Client: The target is a SnoaL-like protein from Alcaligenaceae, possibly a single domain of it: MSESVSPQERYKMIARWFEQLTLKSLDTIDTIYSPSAAFSDPFNDVVGIDRVKAVYAHMFATLDNPRFVLDRILTEDMSAFVLWTFEFQLSGQSHRIAGVTHFELDDHGLVTLHRDYWDAAKQVYEKVPLLGPVLRWLRKRMSA
The starting nanobody, numbered sequentially rather than by an antibody scheme, is: EVQLVESGGGLVQAGGSLRLSCVASGITISGDLMAWYRQPPGNERDWVATIVRSRTNYADSVKGRFTVSRDNAKNTLYLQMNSLEPEDTATYYCWDWRRRIWGQGTLVTVSS

Folding the sequences together gives this model.
Amino acid sequence: MSESVSPQERYKMIARWFEQLTLKSLDTIDTIYSPSAAFSDPFNDVVGIDRVKAVYAHMFATLDNPRFVLDRILTEDMSAFVLWTFEFQLSGQSHRIAGVTHFELDDHGLVTLHRDYWDAAKQVYEKVPLLGPVLRWLRKRMSA
Amino acid sequence: EVQLVESGGGLVQAGGSLRLSCVASGITISGDLMAWYRQPPGNERDWVATIVRSRTNYADSVKGRFTVSRDNAKNTLYLQMNSLEPEDTATYYCWDWRRRIWGQGTLVTVSS
């Protein structure tokens, strides 16, 4: 047994939280994020845990069966890069988005930076020949 | 010296209850991010529950059955385990993020 807790152990716990995430379990978001956390993805750029919570609440309100599958966690000190697949249904069709999240932890073990990287053009625009309204809907819906 | 010392493990029949304690010395744990992990025989260590200040979070496999709490006056973290199942058999560890330390572990065996 290791004598010290590594950041990788904390990130495994964080990953478990995301894989188990439901609208109800979102109430425990303050066990994951700092109150002042910065969050960004292709549709959102917000600061503050209440706004981060709103991004996830909006996800559950607008997508059917949203689900994260965490593929790999790469850590270096307080930083991590987590490879994931996000699955959901929209308008009766299944979708998968592959991406990476850059996380930073503060001294209290809470996430202070959450930055998602994924290809909105390939993963969204190219798969949607008739969905200008859907792109506007997604952009507005993902903007907290 | 900074230490976390778990106690309260033992043999219990399925359906029973146990309360684990993790006593901290050399640090004050008030408000710290702390957690319980468990390591089943022959398996990897797995997350059980987290506490940050007064907020708690649980792995799905224990939700509704286990409760984590902290007594700041006694500098002690607790894990109340109810409705125990044989699958809960493991060595249980506490850890503290601020000092990056694990406890030594306490064995829980649940017989059917």
């Amino acid at each position: 047994m290791s004598e010290s807790v590594s950041p990788q152990e904390r990130y495994k716990m964080i990953a478990r939280w995301f894989e188990q995430l439901t609208l109800k379990s979102l109430d425990t978001i303050d066990t994951i994020y700092s109150p002042s956390a910065a969050f960004s993805d292709p549709f959102n750029d917000v600061v503050g845990i209440d706004r981060v919570k709103a991004v996830y609440a909006h996800m559950f309100a607008t997508l059917d069966n949203p689900r994260f599958v965490l593929d790999r966690i790469l850590t270096e000190d307080m930083s991590a890069f987590v490879l994931w697949t996000f699955e959901f249904q929209l308008s009766g069709q299944s979708h998968r988005i592959a991406g990476v999240t850059h996380f930073e932890l503060d001294d209290h073990g809470l996430v202070t930076l959450h930055r998602d990287y994924w290809d909105a053009a390939k993963q969204v625009y190219e798969k949607v020949p008739l969905l200008g309204p859907v792109l506007r809907w997604l952009r507005k819906r993902m903007s907290a | 010296e900074v230490q976390l010392v778990e106690s309260g493990g033992g043999l219990v029949q399925a359906g029973g209850s146990l309360r684990l304690s993790c006593v901290a010395s050399g640090i004050t744990i008030s408000g710290d991010l702390m957690a319980w992990y468990r390591q089943p025989p022959g398996n990897e260590r797995d997350w059980v529950a987290t506490i940050v200040r007064s907020r708690t979070n649980y792995a799905d496999s224990v939700k509704g059955r286990f409760t984590v709490s902290r007594d700041n006056a006694k500098n002690t973290l607790y894990l109340q385990m109810n409705s125990l199942e044989p699958e809960d058999t493991a060595t249980y560890y506490c850890w503290d993020w601020r000092r990056r330390i694990w406890g030594q572990g306490t064995l829980v065996t649940v017989s059917s």

Consultant: All structures and outcomes here come from computer prediction, with nothing measured in a lab.

Client: I need a binder at least as good as the starting design. Does R98L clear that bar?

Consultant: No, it is predicted to fall far short. The binder's R98, in CDR3, hydrogen-bonds to H108 in a target loop. Leucine's side chain cannot make that bond, but the mutant has no reliable docked structure, so the cause is uncertain.

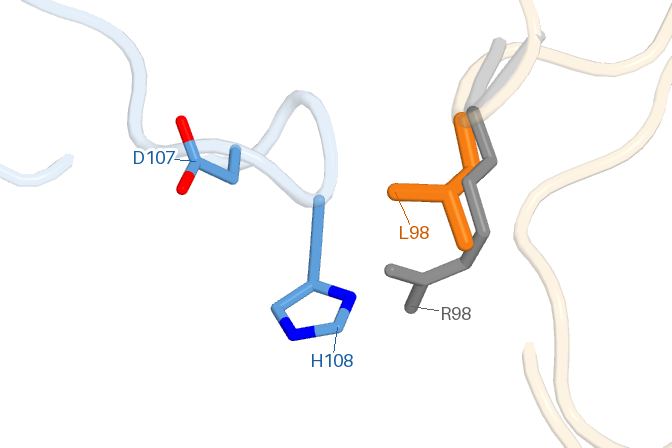
R98L near target D107 and H108, with the old side chain gray, the new one orange and target residues blue. Here and below, any dashes link polar atoms that lie close in one sampled model; the discussion ignores those that don't recur across predictions.

Client: Does R55N+W95R make this a better binder?

Consultant: No, a much worse one by prediction, with no dependable placement on the target. The binder's R55, in CDR2, forms a salt bridge with target D30 and hydrogen-bonds to the backbone of D27. Its W95, in CDR3, lies against target V5 and M13. The swaps remove a charge pair and put a charge beside greasy side chains, and either could be responsible.

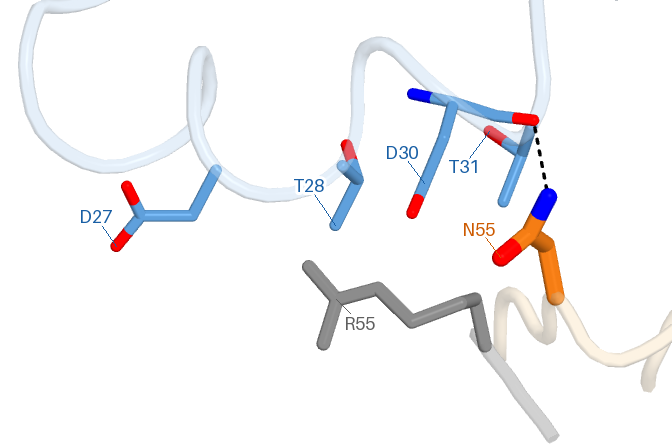
R55N with target D27, T28, D30 and T31.

Client: Does N57D compromise recognition of the target?

Consultant: Yes, predicted recognition suffers. This CDR2 side chain trades contact with target T31 for T28. In the binder's framework, D46 loses its salt bridge to target R16, while D60 and W102 stop resting on target Q20 and S4. The added charge may shift the fit in this design. The starting sequence remains the running best.

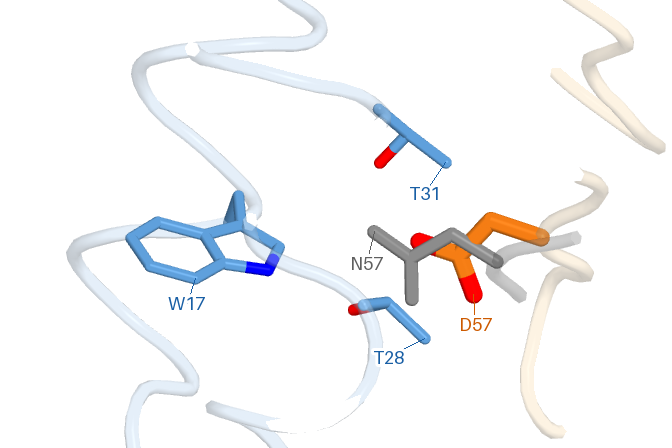
N57D with target W17, T28 and T31.

Client: Is A35F at least as good as the running best?

Consultant: Yes, it is predicted to surpass it, and we keep it. Alanine at this CDR1 position only grazes target M13, whereas phenylalanine presses against both M13 and V5, probably filling a hydrophobic gap. The binder's Y37 gains contact with target V5 and a hydrogen bond to E9, and its R45 bonds to the backbone of target E3. These gains appear to outweigh the loss of binder D46, T50 and D60 contacts with target R16, M13 and Q20, respectively.

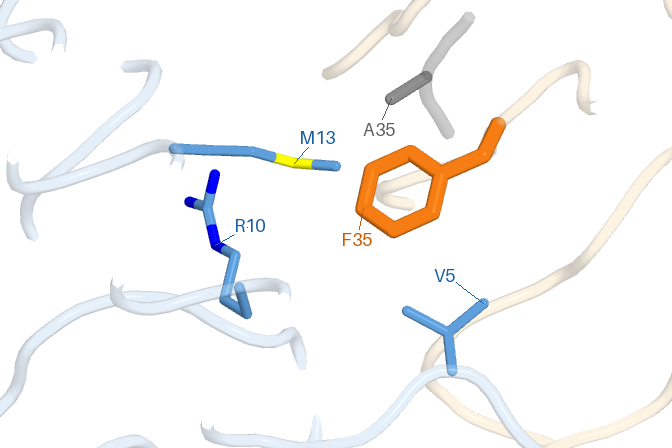
A35F with target V5, R10 and M13.

Client: Does R55K improve the binder?

Consultant: Yes, the prediction says it does, and it joins A35F in the running best. Lysine still touches target D30 but gives up arginine's salt bridge there, along with its contacts to D27 and T31. The binder's R53 takes over the salt bridge and rests on target P35, while its T50 meets target T31. The slimmer lysine may let CDR2 settle better while keeping a positive charge near the acid.

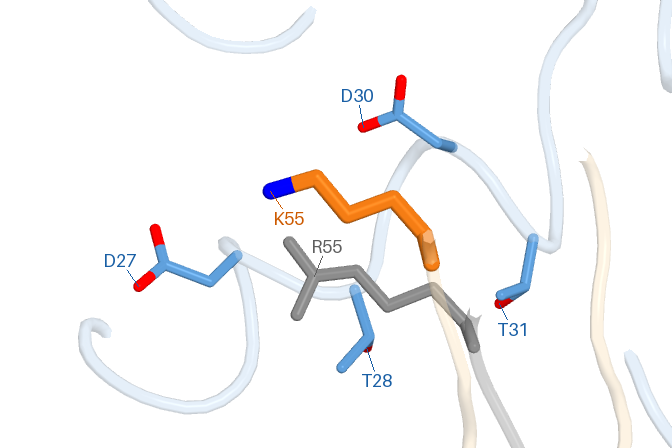
R55K with target D27, T28, D30 and T31.

Client: Does K55E weaken recognition?

Consultant: Yes, in the model it does. Glutamate touches target D30 and T31, which brings two negative charges together where lysine offered a positive one. Repulsion from D30 is the likely cost. The binder's R53 gains a hydrogen bond to that residue's backbone, but its T50 loses target T31. K55 stays.

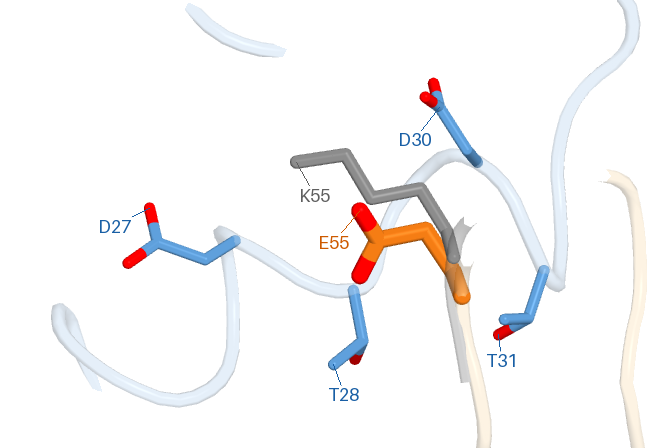
K55E with target D27, T28, D30 and T31.

Client: Does K55R+R98S measure up to the running best?

Consultant: No, it is predicted to fall short. Arginine recovers its bonds to target D30 and the D27 backbone, but binder R53 loses D30 and P35, and binder T50 loses T31. Serine hydrogen-bonds to target H108, which R98 simply leans against in the running best. Undoing the helpful lysine swap plausibly contributes, though serine's share is unknown.

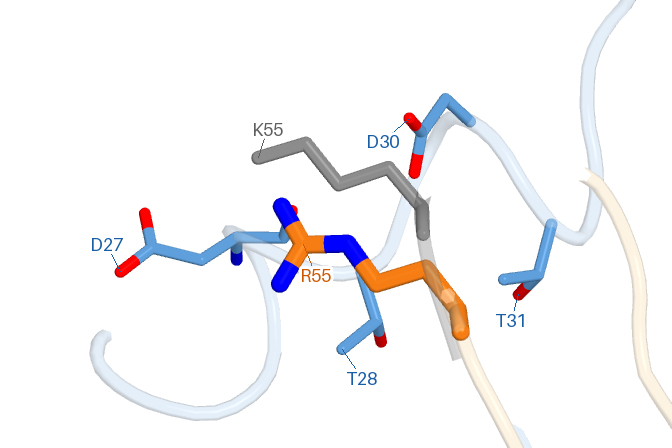
K55R with target D27, T28, D30 and T31.

Client: Does V52H+W97Y give a better binder?

Consultant: No, a far worse one is predicted, without a credible complex. The binder's V52, in CDR2, sits against target T31 and L110, and histidine is larger and more polar. Its W97, in CDR3, spans target V5, S6, R10, M78, H108 and G109, and tyrosine offers less ring surface. This mutant cannot separate the two effects.

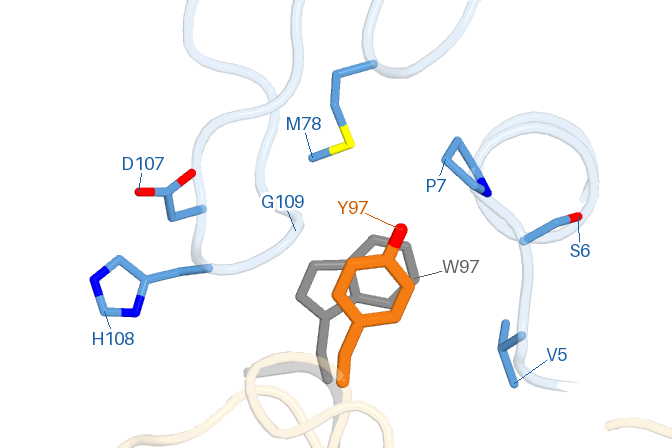
W97Y overlaid on the earlier design's pose, with target V5, S6, P7, M78, D107, H108 and G109.

Client: Does W97Y alone compromise recognition?

Consultant: Yes, severely, according to the prediction. This swap is enough to leave the docking uncertain. Tryptophan's double ring links the target's N-terminal stretch with M78 and the region around H108, and a single ring probably cannot cover that surface.

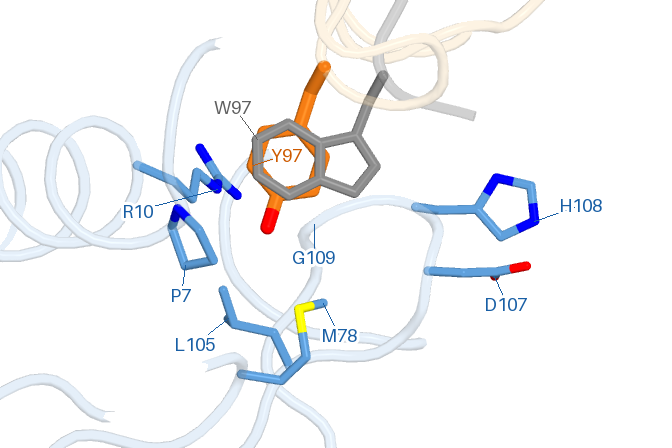
W97Y with target P7, R10, M78, L105, D107, H108 and G109.

Client: Does L33Q hold its own against the running best?

Consultant: No, it is predicted to land far below. The binder's L33, in CDR1, fits against target R10 and G109. Glycine has no side chain, so a compact hydrophobic neighbor can approach closely, and a polar amide may suit that spot poorly. No convincing complex emerges to check this against.

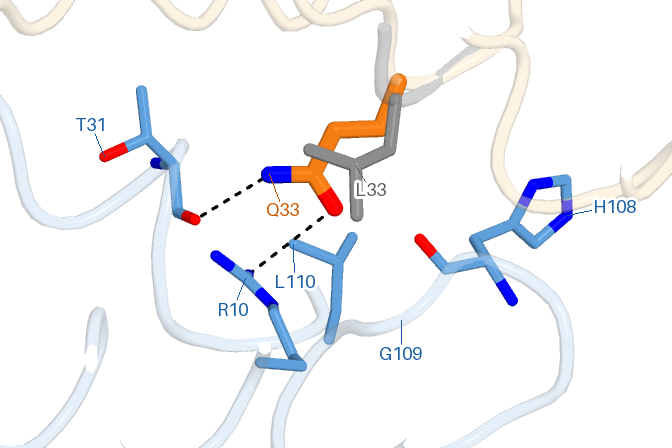
L33Q with target R10, T31, H108, G109 and L110.

Client: Does L33Y make a better binder?

Consultant: No, the model makes it much worse, and again cannot place it reliably. Tyrosine brings a rigid ring and a hydroxyl to leucine's spot beside target R10 and G109. Bulk or polarity could be the obstacle.

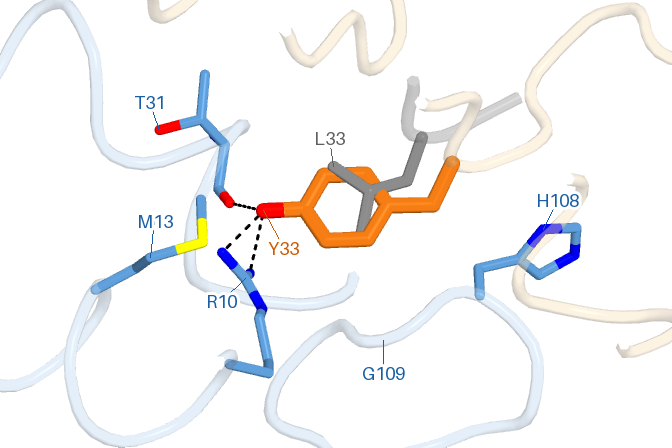
L33Y with target R10, M13, T31, H108 and G109.

Client: Does N57D+R98L compromise recognition?

Consultant: No, predicted recognition improves, and both swaps enter the running best. Binder position 57 goes from touching target T28 and T31 to T28 alone. L98 lies against target D107 as well as arginine's partner H108, and binder W97 gains a hydrogen bond to the D107 backbone. Binder D60 loses a salt bridge to target R16. Leucine may seat CDR3 more snugly, but neither swap can take the credit alone. Each hurts the starting design singly, so the benefit seems to depend on their pairing, on F35 and K55, or on both.

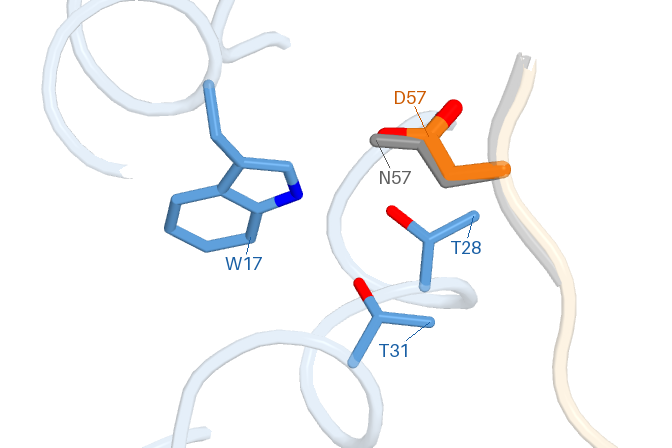
N57D with target W17, T28 and T31.

Client: Does F35I match the new running best?

Consultant: No, it is predicted to fall well short. Isoleucine keeps target M13 but no longer reaches V5. Binder T50 also loses target T31, while binder Q39 picks up target M1. Hydrophobicity alone seems insufficient here, and phenylalanine's reach probably matters.

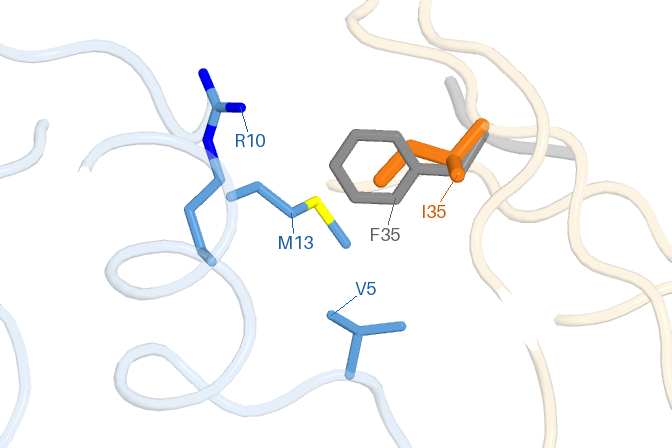
F35I with target V5, R10 and M13.

Client: Is the binder any better with L33F?

Consultant: No, it is predicted to be far worse, with no trustworthy docking. In the running best, L33 rests on target G109. Phenylalanine is hydrophobic and lacks tyrosine's hydroxyl, so polarity cannot explain every setback here. The site probably depends on leucine's size and shape.

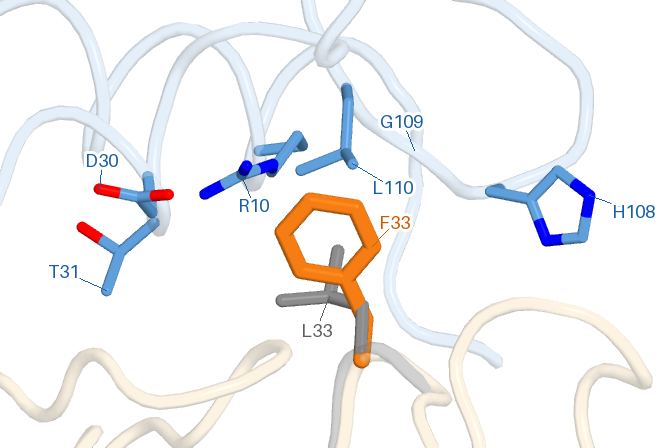
L33F overlaid on the earlier design's pose, with target R10, D30, T31, H108, G109 and L110.

Client: Does V52L harm recognition?

Consultant: Yes, predicted recognition drops sharply. Leucine keeps target T31 but loses valine's contact with L110, and binder T50 and R53 lose target T31 and P35. New contacts do not compensate: binder L33 meets target R10, R53 hydrogen-bonds to the target's D30 backbone, and D57 forms a salt bridge with target R16. The longer side chain may push CDR2 out of a close fit.

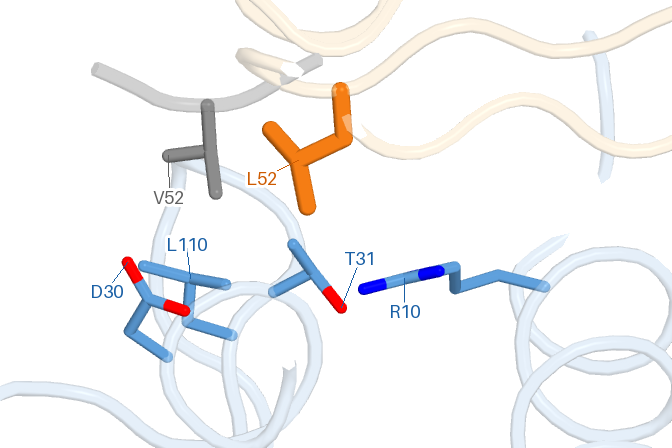
V52L with target R10, D30, T31 and L110.

Client: Does F35Y clear the bar set by the running best?

Consultant: No, it is predicted to miss by a wide margin, and its position on the target is unresolved. Tyrosine adds only a hydroxyl to the ring that sits against target V5 and M13. That group may be crowded, or buried without a hydrogen-bond partner.

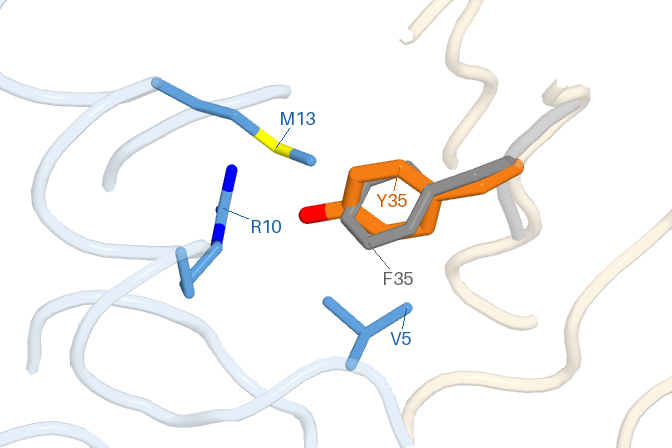
F35Y with target V5, R10 and M13.

Client: Which design is best overall?

Consultant: The one carrying A35F+R55K+N57D+R98L, which has a confidently modelled interface and is predicted to be far better than the start: EVQLVESGGGLVQAGGSLRLSCVASGITISGDLMFWYRQPPGNERDWVATIVRSKTDYADSVKGRFTVSRDNAKNTLYLQMNSLEPEDTATYYCWDWLRRIWGQGTLVTVSS

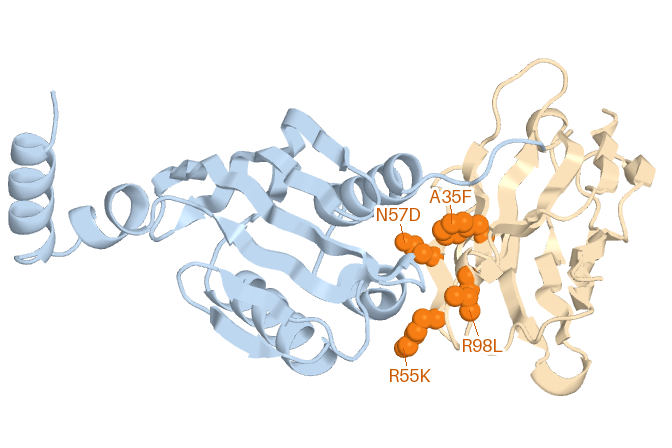
The whole final complex, with the target pale blue, the binder pale orange and the side chains that differ from the start as orange spheres.

Client: What does this target want from a binder?

Consultant: The predictions favor closely fitted hydrophobic side chains: phenylalanine at binder position 35 against target V5 and M13, tryptophan at 97 reaching from V5 to M78 and H108, leucine at 33 on G109, and valine at 52 against T31 and L110. The binder's Y37, R45, W95 and W102 support these by holding the target's N-terminal region.

Near target D30, the predictions favor positive charge, with lysine at binder position 55 and R53 supplying the salt bridge. Binder D57 beside target T28 and L98 against D107 and H108 are favored only as tested together, with F35 and K55 present.

They argue against an acid at 55, a ring or an amide at 33, and a larger residue at 52. Even similar side chains fare badly, including isoleucine or tyrosine at 35 and tyrosine at 97, so exact shape appears to matter as much as chemical class.